Side-chain replacements in a minibinder against putative lipocalin-5 1

The target is putative lipocalin-5 1 from Rhipicephalus microplus.

Target sequence: MVLYSASVILLAITTSTAQDAGVPVTTSSQLADALSVMNNAVAIYSTLDSPLEHCFSAELTALRPEDQLATYVFQLQTPLGYIQMPPFCVNLTTSASGEFLFGPCGDLFPDFPANVLYFNGENCIIASVVLFGARQCMMGVTKEFKDSVPEECTQQFDQHCGPKRYTLYSKEECT

Starting binder sequence: NDNDKKLFKYFRMVAKDAYDEVEDEDDKKELEELVEELEEGEKNSGKPDAKKVFMKLFLRLMRVLLRINQ

Here is the predicted structure of the unmutated complex.
Amino acid sequence: MVLYSASVILLAITTSTAQDAGVPVTTSSQLADALSVMNNAVAIYSTLDSPLEHCFSAELTALRPEDQLATYVFQLQTPLGYIQMPPFCVNLTTSASGEFLFGPCGDLFPDFPANVLYFNGENCIIASVVLFGARQCMMGVTKEFKDSVPEECTQQFDQHCGPKRYTLYSKEECT
Amino acid sequence: NDNDKKLFKYFRMVAKDAYDEVEDEDDKKELEELVEELEEGEKNSGKPDAKKVFMKLFLRLMRVLLRINQ
């Protein structure tokens, strides 16, 4: 009895059982659903070490799928204290690859691209995003989980974004 | 009122820090112009169009930073 099929199955199982269980986010409907869950998010990790993003959070202030629109307000901790940005608008129209655009609401032409790389369906999102003058890979969690980040999300960040991982939130720095 | 003033002031600091680190003369000139316009925006932060003015300057700053960081 040749065990080659057992070895191939074992190899395929080990390579195909990688921890990548998530909710797909490639369509406008899937993006709207992910944003509705991530309605009050705290940035935890990025591939970019920028002081601008330390203690960075975002709050969903409108979700109108019928208009293909969501709006967010960003909050920053700065040496001048807490500041709140004017609203950003998300165009929920996604490309075939799931790319979407966002930027300041109003007459301006927002063209900052983003893609959701991983969403666990409940409290954690990882996105490639152009934000604050740089393309970066960023992980956010819902506010309730900022001090108890799911381990699976950190593993997904390292897989999608690694090897660089910079911490944007800590209880000591951000409270 | 205070939040709008802080927006102009903080992003002026960001633009100035970038100006100090950048070597390209065209980028330095654009960053110097942004610093000046953000300072003027801070002085006018009480006006009804302050948020619109800020976001225009913010977008210009982000585009310069994106170019520099590539």
């Amino acid at each position: 009895m040749v065990l080659y099929s057992a070895s191939v199955i074992l190899l395929a199982i080990t390579t195909s059982t990688a921890q990548d269980a998530g909710v797909p986010v490639t369509t406008s409907s899937q993006l709207a659903d992910a944003l509705s869950v991530m309605n009050n998010a705290v940035a935890i990790y990025s591939t970019l070490d920028s002081p601008l993003e330390h203690c960075f959070s975002a709050e969903l202030t409108a979700l109108r799928p019928e208009d293909q629109l969501a709006t967010y307000v960003f909050q920053l901790q700065t040496p001048l204290g807490y500041i709140q940005m004017p609203p950003f608008c998300v165009n929920l129209t996604t490309s075939a690859s799931g790319e979407f655009l966002f930027g300041p609401c109003g007459d301006l032409f927002p063209d900052f691209p983003a893609n959701v790389l991983y969403f666990n369906g409940e409290n954690c999102i990882i996105a490639s995003v152009v934000l604050f003058g740089a393309r970066q890979c960023m992980m956010g969690v819902t506010k309730e989980f900022k001090d108890s980040v799911p381990e699976e999300c950190t593993q997904q960040f390292d897989q999608h974004c690694g090897p660089k991982r910079y911490t944007l939130y800590s209880k000591e720095e951000c409270t | 009122n205070d939040n709008d003033k802080k927006l102009f002031k903080y992003f002026r600091m960001v633009a100035k820090d970038a100006y100090d680190e950048v070597e390209d003369e065209d980028d330095k000139k654009e960053l110097e112009e942004l610093v000046e316009e953000l300072e003027e925006g801070e002085k006018n932060s009480g006006k009804p169009d302050a948020k619109k003015v800020f976001m225009k300057l913010f977008l210009r700053l982000m585009r310069v930073l994106l170019r520099i960081n590539q």

All structures and outcomes described here are computed predictions, and none has been tested in the laboratory.

Mutant 1. Tyr10Trp in helix 1 and Arg63Trp in helix 3 give a binder that is predicted to bind much worse than the starting design. Tyr10 lies against target Leu52, Thr78, Pro79 and Ile83, whereas the tryptophan meets the target stretch from Ile83 to Pro86. The binder shifts, and its Lys51 loses target Pro86. Position 63 has no lasting contact in either form, so a poor fit of the larger ring at position 10 is the likelier cause, although the replacements are not separated. The starting design remains the current lead.

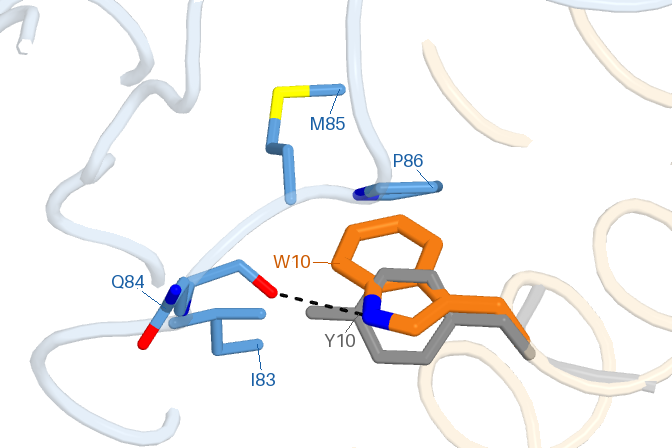
Tyr10Trp beside target Ile83, Gln84, Met85 and Pro86, with the old binder overlaid on the new pose, the old side chain gray, the new one orange and target residues blue. Each close-up shows one of several predicted models, with close polar atoms joined by dashes; the discussion ignores those that don't recur across predictions.

Mutant 2. With Phe11Leu in helix 1 and Lys52Arg in helix 3, predicted affinity decreases sharply. Phe11 reaches target Leu76 and Met85, but the smaller leucine holds no steady contact, and binder Tyr10 also loses target Pro79. Arg52 forms a salt bridge with target Asp107, which the lysine only grazes. The new charge pair apparently cannot make up for the lost hydrophobic packing, and neither replacement is kept.

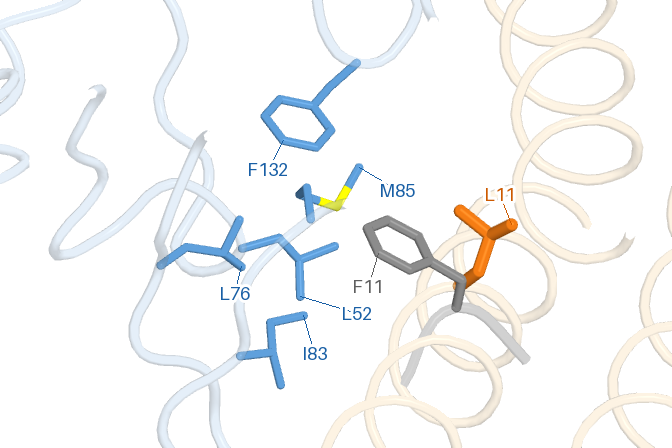
Phe11Leu with target Leu52, Leu76, Ile83, Met85 and Phe132.

Mutant 3. Leu66Glu, near the end of helix 3, leaves predicted affinity about the same. The leucine touches target Gly133 and Ala134, while the glutamate retains only Gly133. Tolerance of a charge here suggests that this position does not depend on burying a hydrophobic side chain. The current lead is unchanged.

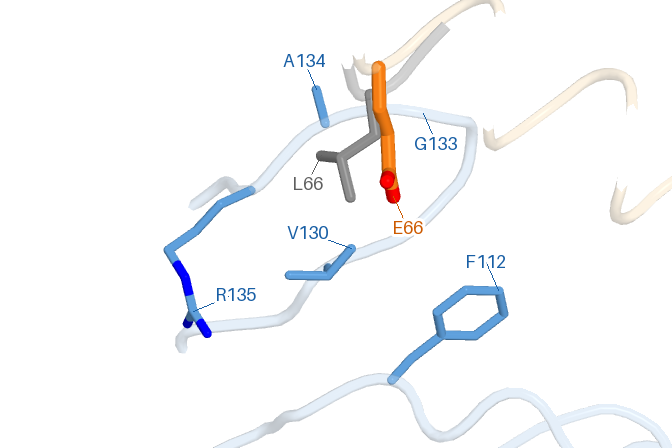
Leu66Glu with target Phe112, Val130, Gly133, Ala134 and Arg135.

Mutant 4. The replacement Asn3Asp, at the start of helix 1, underperforms the current lead in silico. Asn3 rests against target Gln84 and hydrogen-bonds to its backbone, whereas aspartate makes no persistent contact. The side chains are similar in size, but aspartate is charged and lacks the amide hydrogen-bond donor, which plausibly explains the loss. Asn3 is retained.

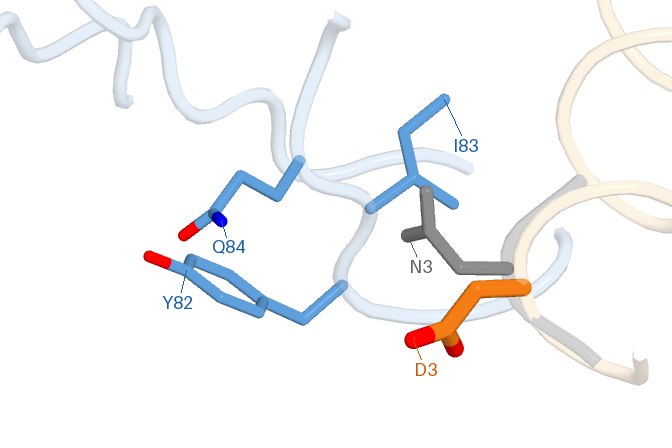
Asn3Asp with target Tyr82, Ile83 and Gln84.

Mutant 5. Combining Asn3Asp with Phe11Thr, both in helix 1, gives a mutant that is predicted to bind far worse. It cannot be placed reliably on the target, so its new contacts are unknown. The original residues supply the hydrogen bond to target Gln84 and the packing against target Leu76 and Met85. Because Asn3Asp alone costs less, the small, polar threonine probably adds to the damage. Both replacements are discarded.

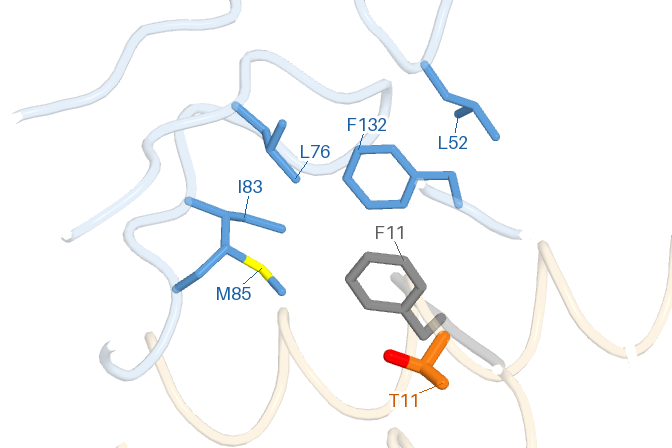
Phe11Thr with target Leu52, Leu76, Ile83, Met85 and Phe132.

Mutant 6. With Lys9Ile in helix 1, predicted affinity increases. Both side chains contact target Leu80, but the branched, uncharged isoleucine is probably a better partner for a leucine. Elsewhere, binder Lys6 gains contact with Leu80 as binder Met13 loses it, binder Phe11 reaches target Leu52, and binder Arg63 forms a salt bridge with target Asp111. The benefit may therefore include small adjustments across the interface. This mutant becomes the current lead.

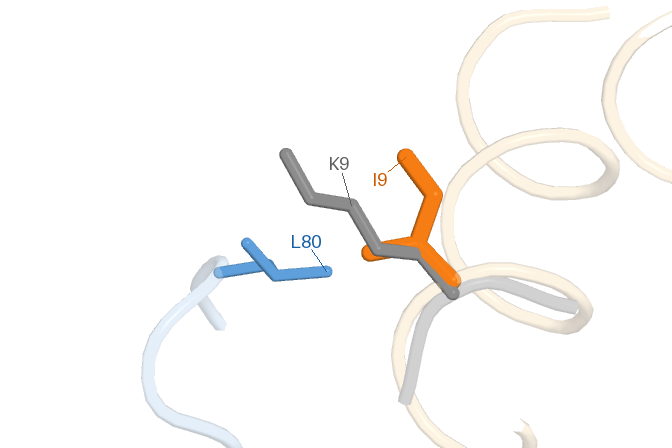
Lys9Ile beside target Leu80.

Mutant 7. The charge reversal Arg63Glu in helix 3 performs on a par with the current lead in silico. The salt bridge to target Asp111 disappears and the glutamate finds no stable partner, while binder Leu59 picks up target Pro110. The bridge seems to contribute little, as is common for charge pairs exposed to water. The replacement is not carried forward.

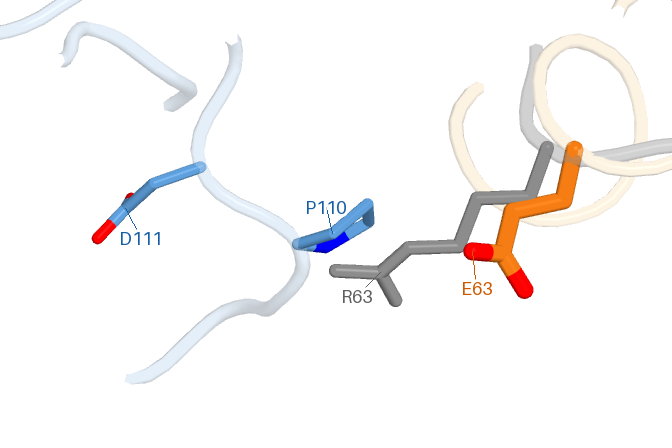
Arg63Glu with target Pro110 and Asp111.

Mutant 8. A mutant carrying Leu65Arg and Leu66Glu in helix 3 outperforms the current lead in silico. Leu65 only brushes target Phe132 and Gly133, whereas arginine hydrogen-bonds to the Phe132 backbone. Glu66 keeps the leucine's contact and main-chain hydrogen bond with Gly133 but gives up target Val130 and Ala134. Binder Arg63 also loses its bridge to target Asp111. Since Leu66Glu alone is neutral in the starting design, the arginine's hydrogen bond is the likelier source of the gain, although Leu65Arg is not tested alone. Both replacements join Ile9 in the current lead.

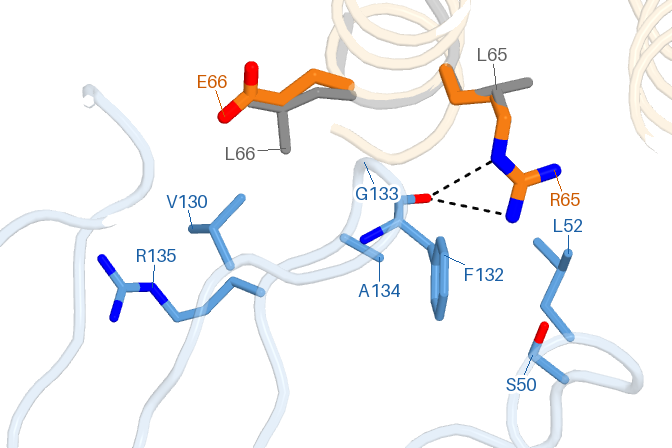
Leu65Arg and Leu66Glu with nearby target residues, including Val130, Phe132, Gly133 and Ala134.

Mutant 9. Lys51Ala in helix 3 makes no appreciable difference to predicted affinity. Alanine touches target Pro86 as lysine does, and binder Leu59 gains target Pro110. The proline contact appears to need neither a long side chain nor a positive charge. The current lead keeps Lys51.

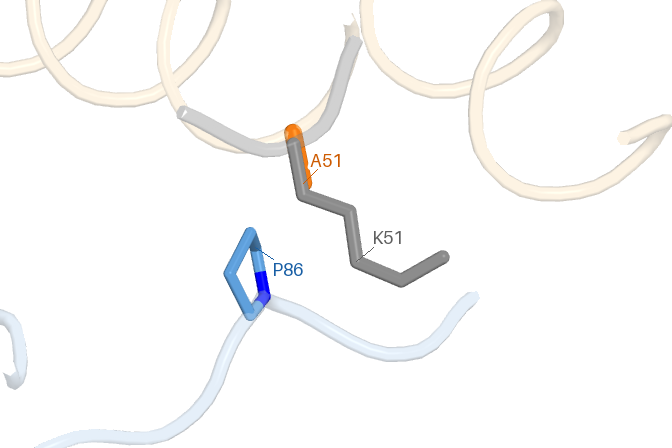
Lys51Ala beside target Pro86.

Mutant 10. With Lys5Arg in helix 1 and Leu38Phe in helix 2, the binder is predicted to bind about as well as the current lead. Neither position engages the target steadily before or after replacement. The bridge between binder Arg63 and target Asp111 returns without evident benefit, in keeping with mutant 7. Neither replacement is adopted.

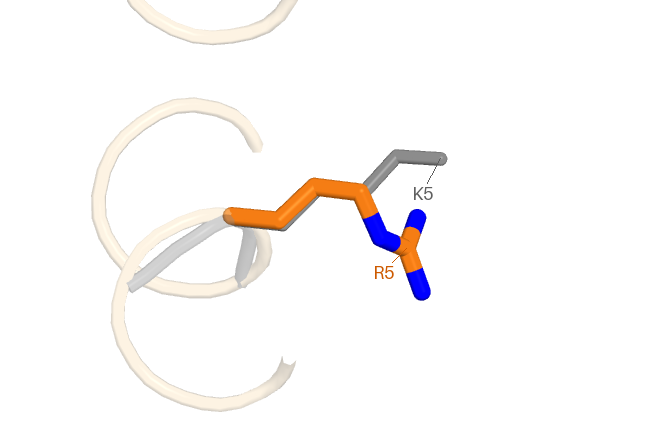
Lys5Arg, with no target residue near enough to be shown.

Mutant 11. Asp4Asn in helix 1 and Glu39Asp in helix 2 together leave predicted affinity essentially unchanged. Old and new side chains alike lack sustained target contacts, which probably explains why these conservative changes are tolerated. Binder Arg63 again pairs with target Asp111, and the current lead stands.

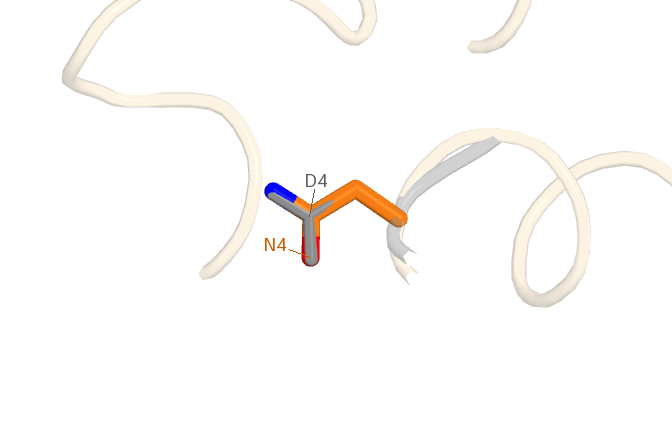
Asp4Asn, with no target residue within drawing distance.

Mutant 12. The pair Met13Phe in helix 1 and Leu59Tyr in helix 3 roughly matches the current lead in silico. Met13 only skims target Pro79, and phenylalanine has no lasting contact. Tyr59 preserves the leucine's packing against target Pro104, Leu108 and Phe112, and also touches and hydrogen-bonds to target Asp111. Binder Arg63 regains its bridge to Asp111, while binder Glu66 gains target Val130 but loses its main-chain hydrogen bond with target Gly133. These gains and losses may offset each other, and the pair is not retained.

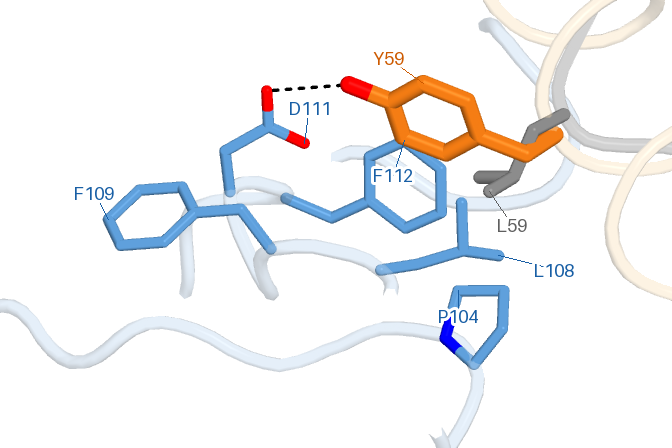
Leu59Tyr with target Pro104, Leu108, Phe109, Asp111 and Phe112.

Mutant 13. After Lys51Val and Asn69Ser, both in helix 3, predicted affinity stays about level. Valine maintains the contact with target Pro86. Asn69 hydrogen-bonds to the backbone of target Gly133 and lies against target Ala134, whereas the shorter serine scarcely reaches Gly133. Binder Met13 meanwhile gains contact with target Pro79. The interactions of Asn69 appear dispensable, at least in this combination, and the current lead is unchanged.

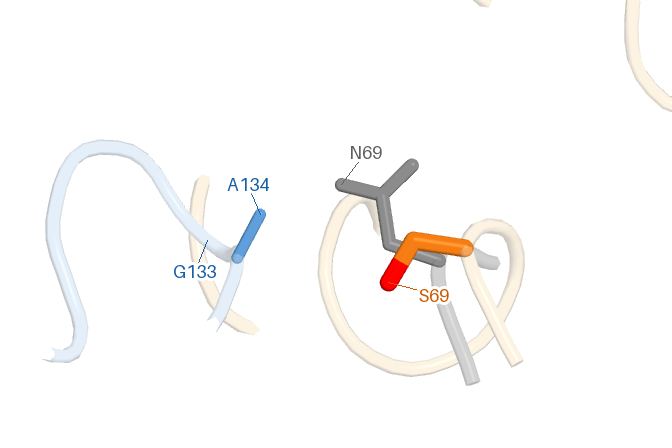
Asn69Ser with target Gly133 and Ala134.

Mutant 14. Lys51Ala combined with Phe58Tyr, also in helix 3, is predicted to bind much like the current lead. Ala51 still meets target Pro86. Tyr58 keeps the phenylalanine's contacts with target Met85, Phe88 and Phe132 and adds target Pro104. Binder Met62 gains target Gly133, and binder Asn3 loses target Ile83. The conserved aromatic ring presumably preserves the packing that matters. Neither replacement is taken forward.

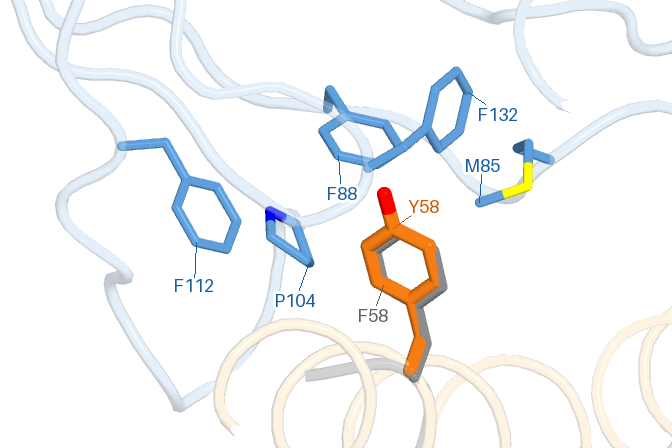
Phe58Tyr in the double mutant, with target Met85, Phe88, Pro104, Phe112 and Phe132.

Mutant 15. Phe58Tyr on its own has little effect on predicted affinity. Either ring sits against target Met85, Phe88 and Phe132, and in the mutant binder Met62 and Glu66 gain target Gly133 and Val130, respectively. The site thus seems to accommodate a hydroxyl group without rewarding it. The current lead keeps Phe58.

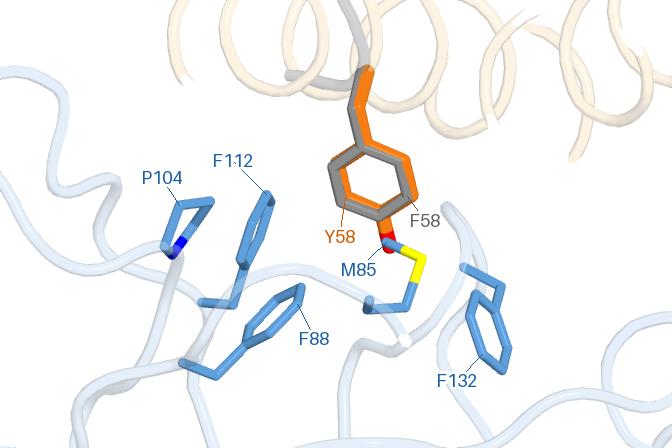
Phe58Tyr alone, with target Met85, Phe88, Pro104, Phe112 and Phe132.

Mutant 16. With Tyr10Asp in helix 1, predicted affinity decreases greatly. Aspartate hydrogen-bonds to target Thr78 and touches it and target Leu80, but lacks the ring's contacts with target Leu52, Pro79 and Ile83. Binder Asn3 also loses Ile83, binder Lys6 loses Leu80, and binder Glu66 loses its main-chain hydrogen bond with target Gly133. A new hydrogen bond probably cannot repay the cost of removing a ring and placing a charge among largely nonpolar residues. Tyr10 is retained.

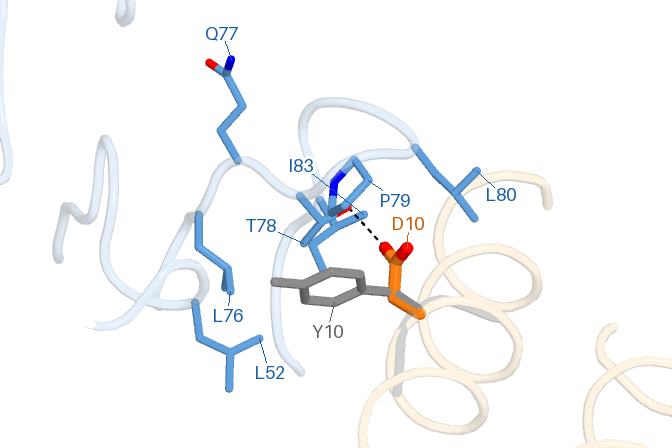
Tyr10Asp with nearby target residues, including Leu52, Thr78, Pro79, Leu80 and Ile83.

The best design overall is mutant 8, which carries Lys9Ile, Leu65Arg and Leu66Glu. It is predicted to bind better than the starting design, and its interface is modelled with confidence.

Final binder sequence: NDNDKKLFIYFRMVAKDAYDEVEDEDDKKELEELVEELEEGEKNSGKPDAKKVFMKLFLRLMRVRERINQ

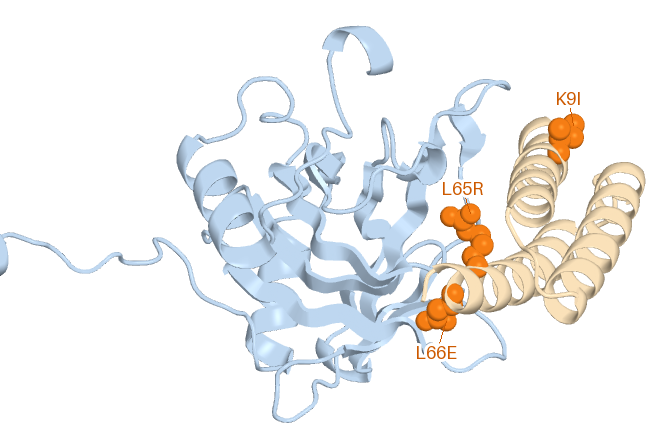
The final complex, with the target in pale blue, the binder in pale orange and side chains that differ from the start as orange spheres.

The predictions favor a mostly hydrophobic face formed by binder helices 1 and 3, flanked by hydrogen bonds to the target backbone. On helix 1, they favor Tyr10 and Phe11 against the target surface formed by Leu52, Leu76, Pro79, Ile83 and Met85. They also favor isoleucine over lysine at binder position 9, beside target Leu80, and an amide at binder position 3 for the backbone of target Gln84.

On helix 3, position 58 accepts phenylalanine or tyrosine against target Met85, Phe88 and Phe132, position 59 appears to accept leucine or tyrosine, and position 51 tolerates smaller side chains. Binder Arg65, which reaches the backbone of target Phe132, is favored in combination with binder Glu66. Binder Leu7, Val14, Phe54, Met55 and Met62 supply further nonpolar contacts, although their preferences are untested.

The predictions argue against aspartate at binder positions 3 and 10 and, on the evidence of double mutants, against tryptophan at position 10 and smaller residues at position 11. Salt bridges to target Asp107 or Asp111 and replacements away from the interface show no clear predicted benefit, so preserving the aromatic packing of helix 1 takes priority over adding charge pairs.